# A nanobody at the end of a helix

An aspartate sits in a loop just past the end of a helix in this target, a polymerase nucleotidyl transferase domain-containing protein from Cyanophyceae. It offers a binder both a negative charge and a backbone for hydrogen bonding.

Target sequence: MKPVLPNALSPVLKPLKQYLQEHYQDRLNQVVLFGSHARQQATENSDIDILVVLDDPVDASAEGRRTSEFIAQLCLEHDLLISCLFLPTSRYQTENSPLLRNIRQEGIVL

Starting nanobody: QVQLVESGGGLVQAGGSLRLSCAASGSTLSNYNMGWYRQAPGKQRELVAAIFRTGSTFYADSVKGRFTLSRDNAKNTVYLQMNSLKPEDTAVYYCNVYEGEDYWGQGTQVTVSS

All structures and outcomes here came from computational prediction, and none was confirmed by experiment. Numbering runs sequentially along each chain, without an antibody scheme.

That aspartate, the target's D79, initially met binder residues from CDR1, CDR2 and CDR3, while the nanobody's framework and CDR2 covered the helix around A72 and L76. Each variant was built on the baseline, the best design up to that point. All substitutions were in the binder.

## The D79 loop and its flanks

Y32K, in CDR1, was predicted to strengthen binding. The tyrosine had only packed against the target's D79, whereas lysine formed a salt bridge with it. Pairing opposite charges probably explained the gain, and K32 entered the baseline.

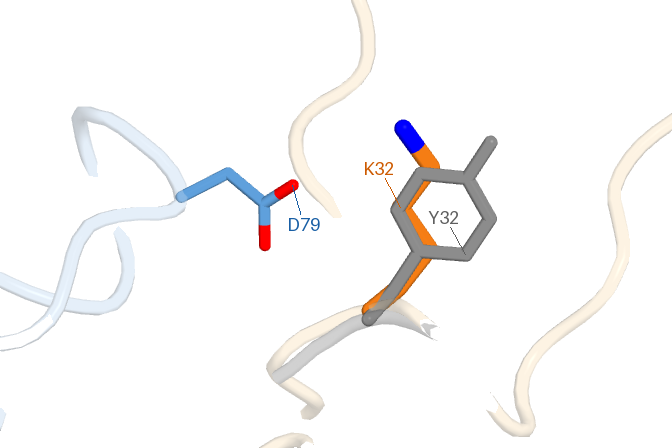
Y32K beside the target's D79, with the old side chain gray, the new one orange and target residues blue. These views use one predicted model apiece and draw its polar contacts as dashes; the text follows the consensus of the predictions, so the two can differ.

F58H in CDR2 with Y98I in CDR3 was predicted to weaken binding sharply. F58 had rested on the target's S68, E69 and A72, and Y98 on E77, H78 and D79. With both side chains smaller, no reliable pose emerged, though either change could have been responsible.

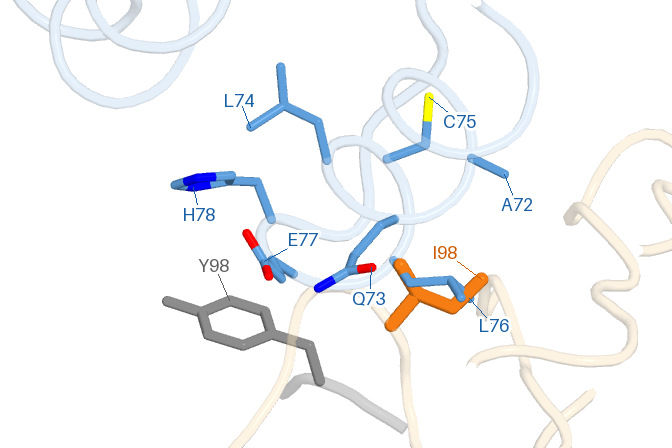
Y98I near the target's L76, E77 and H78, overlaid on the earlier pose.

Predicted binding also fell steeply with R53E and Y98R, and the nanobody could not be placed with confidence. In CDR2, R53 had salt-bridged the target's D79, hydrogen-bonded to its backbone and packed on L81. Glutamate may have been repelled by D79, but Y98R could also have contributed.

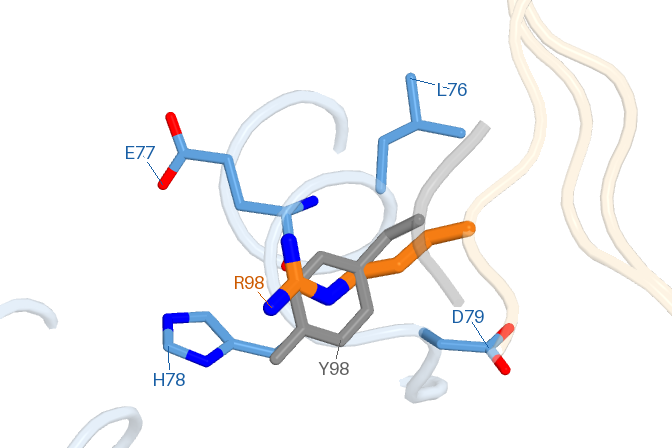
Y98R with the target's L76, E77, H78 and D79.

The combination of N31F, F58G and Y98M was predicted to weaken binding greatly. N31, in CDR1, had only grazed the target's D79, so the loss of both aromatic contacts seemed the likelier cause. No dependable pose was available to check this.

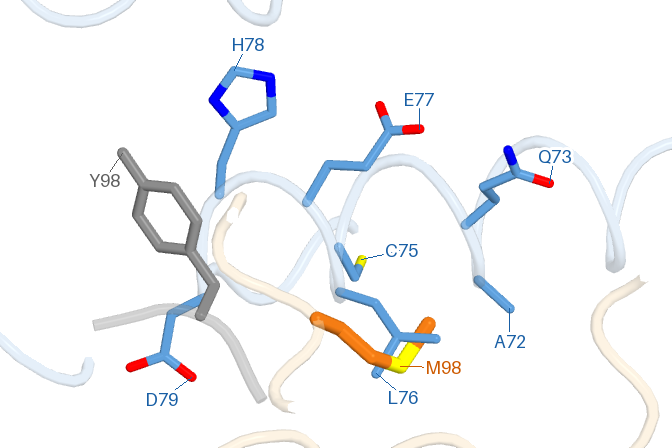
Y98M near the target's E77, H78 and D79, overlaid on the earlier pose.

## Backbone contacts and the helix face

K32Y, N33E and R53K together brought a large drop in predicted binding. The binder's N33, in CDR1, had hydrogen-bonded to the backbone of the target's C75 and L80, and through its own backbone to D79. The pose became uncertain, perhaps because the variant added an acid near D79 while removing the K32 salt bridge.

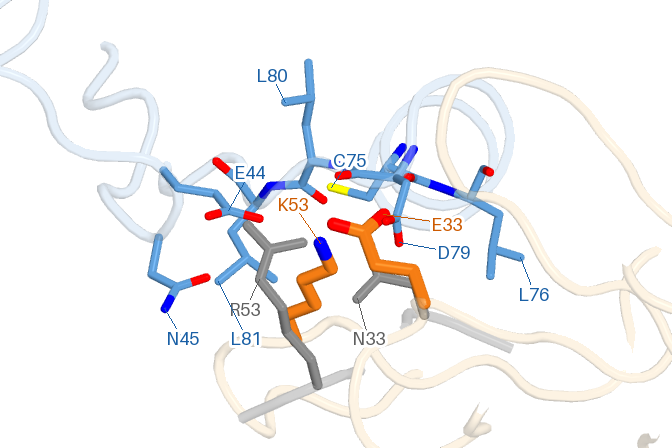
N33E and R53K near the target's C75, D79 and L80, overlaid on the earlier pose.

A variant carrying K32P, G35E and F58I was predicted to bind far more weakly and had no trustworthy pose. Proline removed the charge facing the target's D79, and isoleucine replaced a flat ring against the helix. G35, in CDR1, had brushed the target's L76, an unlikely partner for glutamate.

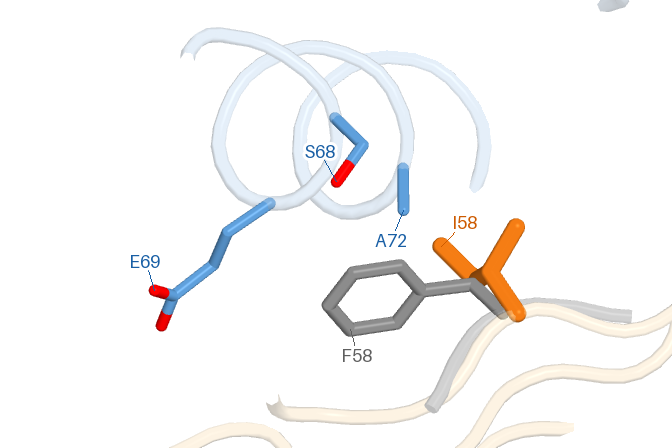
F58I near the target's S68, E69 and A72, overlaid on the earlier pose.

N31D, F52S and N96I were jointly predicted to weaken binding severely, leaving the placement unresolved. In the baseline, F52 of CDR2 had covered the target's A72, C75 and L81, a nonpolar patch that serine would struggle to fill. N31D also put an acid near D79, while N96, in CDR3, had lacked any steady target contact.

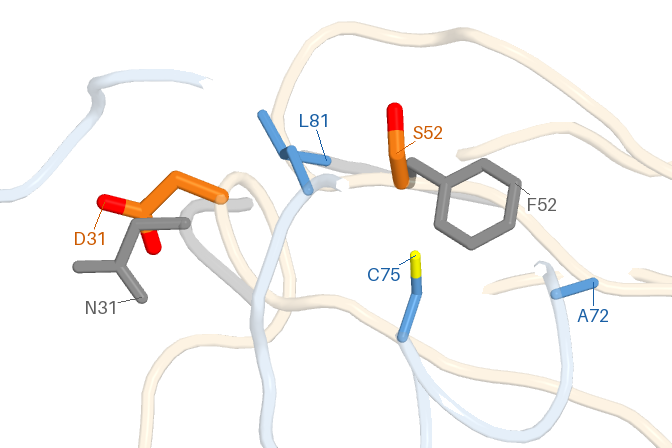
F52S and N31D, with the target's A72, C75 and L81, overlaid on the earlier pose.

Pairing N33Y with N96M was also predicted to weaken binding substantially. No convincing complex formed. Tyrosine probably could not reproduce the compact asparagine's hydrogen bonds to the target backbone, although an effect of M96 within the nanobody remained possible.

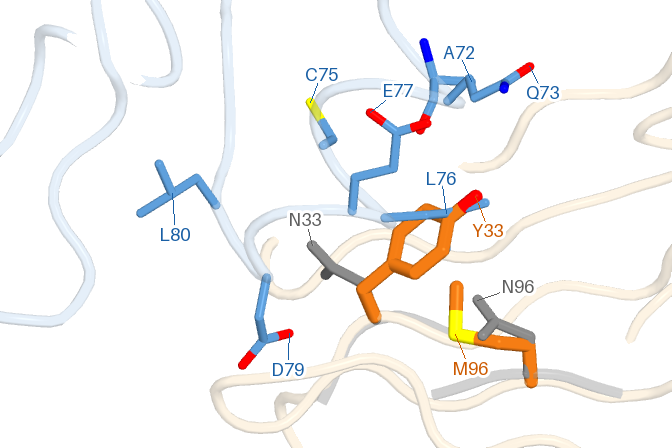
N33Y and N96M near the target's C75, L76 and L80, overlaid on the earlier pose.

## CDR2, from loop to helix

R53K with F58W was predicted to strengthen binding. K53 kept arginine's salt bridge and backbone hydrogen bond to the target's D79, still touched L81, and now packed on D79 too. W58 covered the same helix residues as phenylalanine and added a hydrogen bond to S68, something a phenyl ring cannot donate.

Elsewhere, the binder's N33 gained packing on L76 and F52 lost touch with L81. The credit could not be divided between the substitutions, and both joined K32 in the baseline.

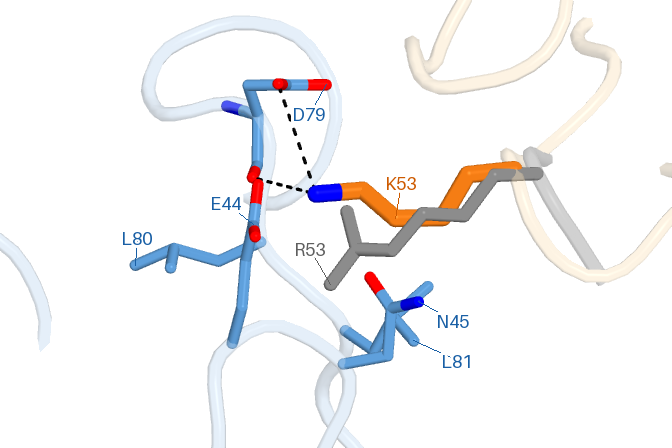
R53K with the target's E44, N45, D79, L80 and L81.

With A50T, K53Y and Y98W, predicted binding weakened drastically and no pose was credible. A50, in CDR2, had packed on the target's L76, where threonine may have been cramped. K53Y gave up a salt bridge to D79, and Y98W brought extra bulk beside E77 and H78.

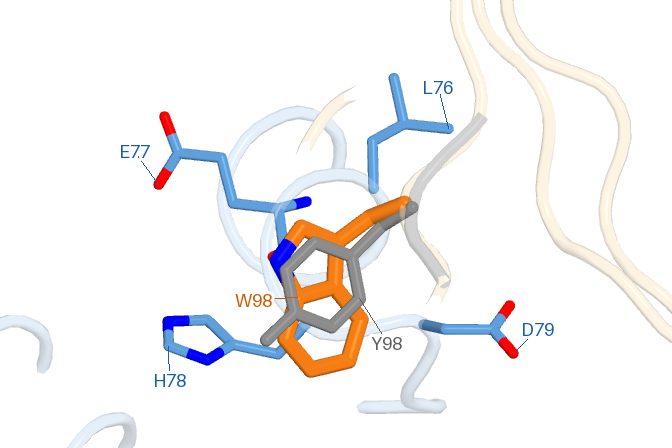
Y98W near the target's E77, H78 and D79, overlaid on the earlier pose.

W58H alone was predicted to weaken binding sharply, with no reliable placement. Tryptophan had spanned the target's S68, E69 and A72. Histidine can also donate a hydrogen bond, but phenylalanine had served without one, so this patch probably needed a larger, less polar ring.

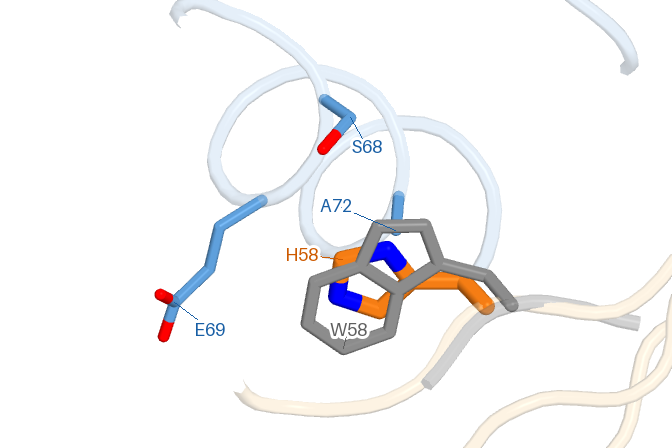
W58H with the target's S68, E69 and A72.

## CDR1 and CDR3 around the helix end

N33K, G35Y and Y98K gave much weaker predicted binding and an uncertain pose. The variant replaced the asparagine bonded to the target backbone, put a large ring where glycine had skimmed L76, and exchanged the ring beside E77 for a flexible chain. Their separate effects could not be read.

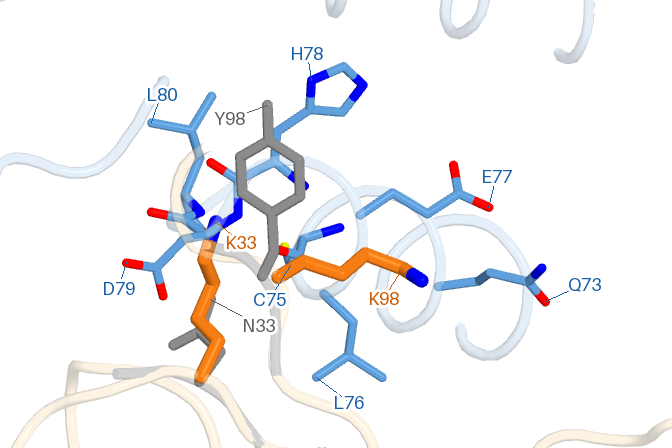
N33K and Y98K near the target's C75, L76, E77 and D79, overlaid on the earlier pose.

K32Y, N33F and W58Y were predicted to weaken binding heavily as a set. Position 32 lost its charge, phenylalanine lacked the amide of N33, and the tryptophan bonded to the target's S68 was gone. Without a dependable pose, tyrosine's fit at position 58 stayed unknown.

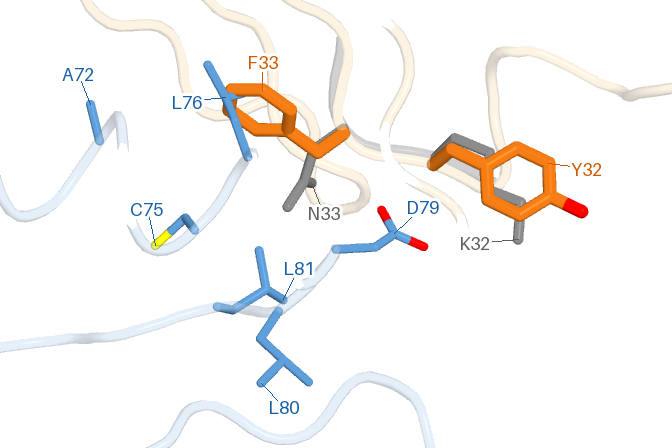
N33F and K32Y near the target's C75, D79 and L80, overlaid on the earlier pose.

On its own, Y98I caused a steep fall in predicted binding and left no well-defined complex. Tyrosine had lain along the target's E77, H78 and D79. Isoleucine, shorter and branched near the backbone, may have lacked the reach or shape for that polar stretch.

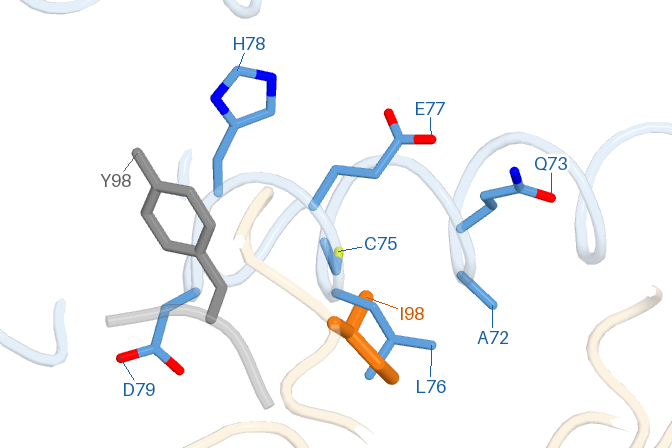
Y98I near the target's E77, H78 and D79, overlaid on the earlier pose.

Restoring the original residues with K32Y and K53R was predicted to weaken binding greatly. Y32 packed on the target's D79 without a salt bridge. R53 kept its own bridge and added hydrogen bonds to N45 and the E44 backbone, while the binder's Y37 lost contact with L76 and Y98 with D79. The lost charge pair and packing apparently outweighed the new bonds.

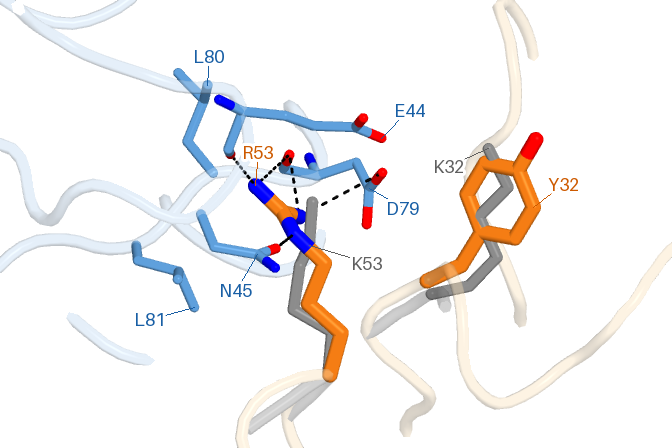
K53R and K32Y with the target's E44, N45, D79 and L81.

T54S in CDR2, with Y98K and D102V in CDR3, was predicted to strengthen binding. S54 still packed on the target's L81, and K98 followed tyrosine along E77, H78 and D79 without forming a salt bridge. V102 grazed E77, where aspartate had made no steady contact. The binder's L47 lost packing on Q73, as did K53 on D79.

These contacts did not explain the gain, though removing an acid and adding a base may have suited the acidic surface. All three substitutions were kept.

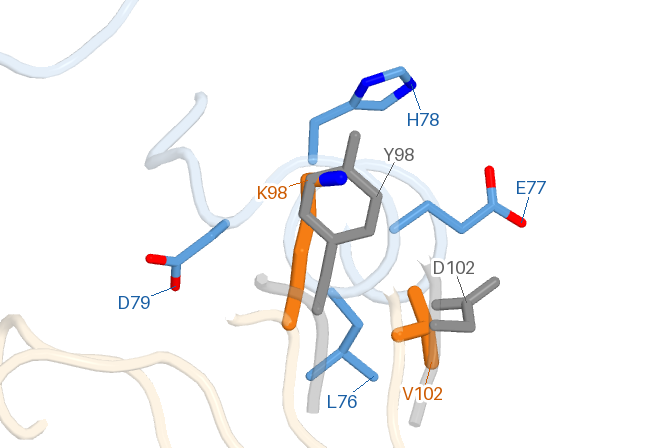
Y98K and D102V with the target's L76, E77, H78 and D79.

## The whole interface

The best design overall carried Y32K, R53K, T54S, F58W, Y98K and D102V. It had a confidently modelled interface and was predicted to bind far more strongly than the starting nanobody.

Final nanobody: QVQLVESGGGLVQAGGSLRLSCAASGSTLSNKNMGWYRQAPGKQRELVAAIFKSGSTWYADSVKGRFTLSRDNAKNTVYLQMNSLKPEDTAVYYCNVKEGEVYWGQGTQVTVSS

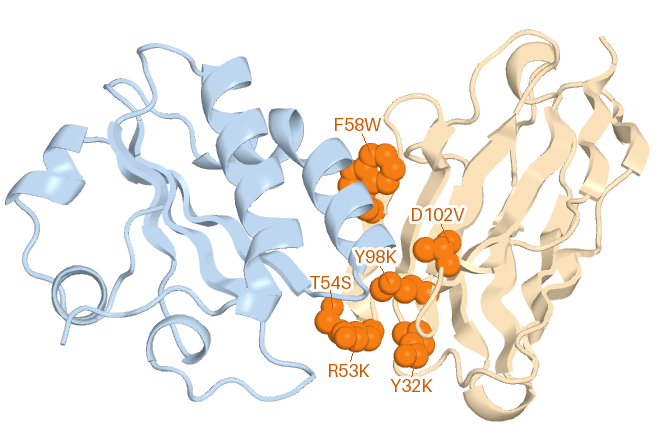
The final complex, with the target pale blue, the binder pale orange and the changed side chains as orange spheres.

The predictions favored positive charge around the target's D79, supplied by lysines at binder positions 32 and 53. They also favored keeping N33 bonded to the backbone of C75 and L80, although it was never changed alone.

Along the helix, the preferred surface was largely nonpolar: the binder's Y37, L47 and A50 on L76, F52 on A72 and C75, and a large aromatic at 58, with tryptophan reaching S68. A small serine at 54 sufficed beside L81. Position 98 accepted a long side chain with a polar tip, either tyrosine or lysine.

The clearest things to avoid were histidine at 58 and isoleucine at 98. With less certainty, because the changes came in groups, the predictions also argued against acids near D79, bulk at 35 or 50, and a small polar residue at 52.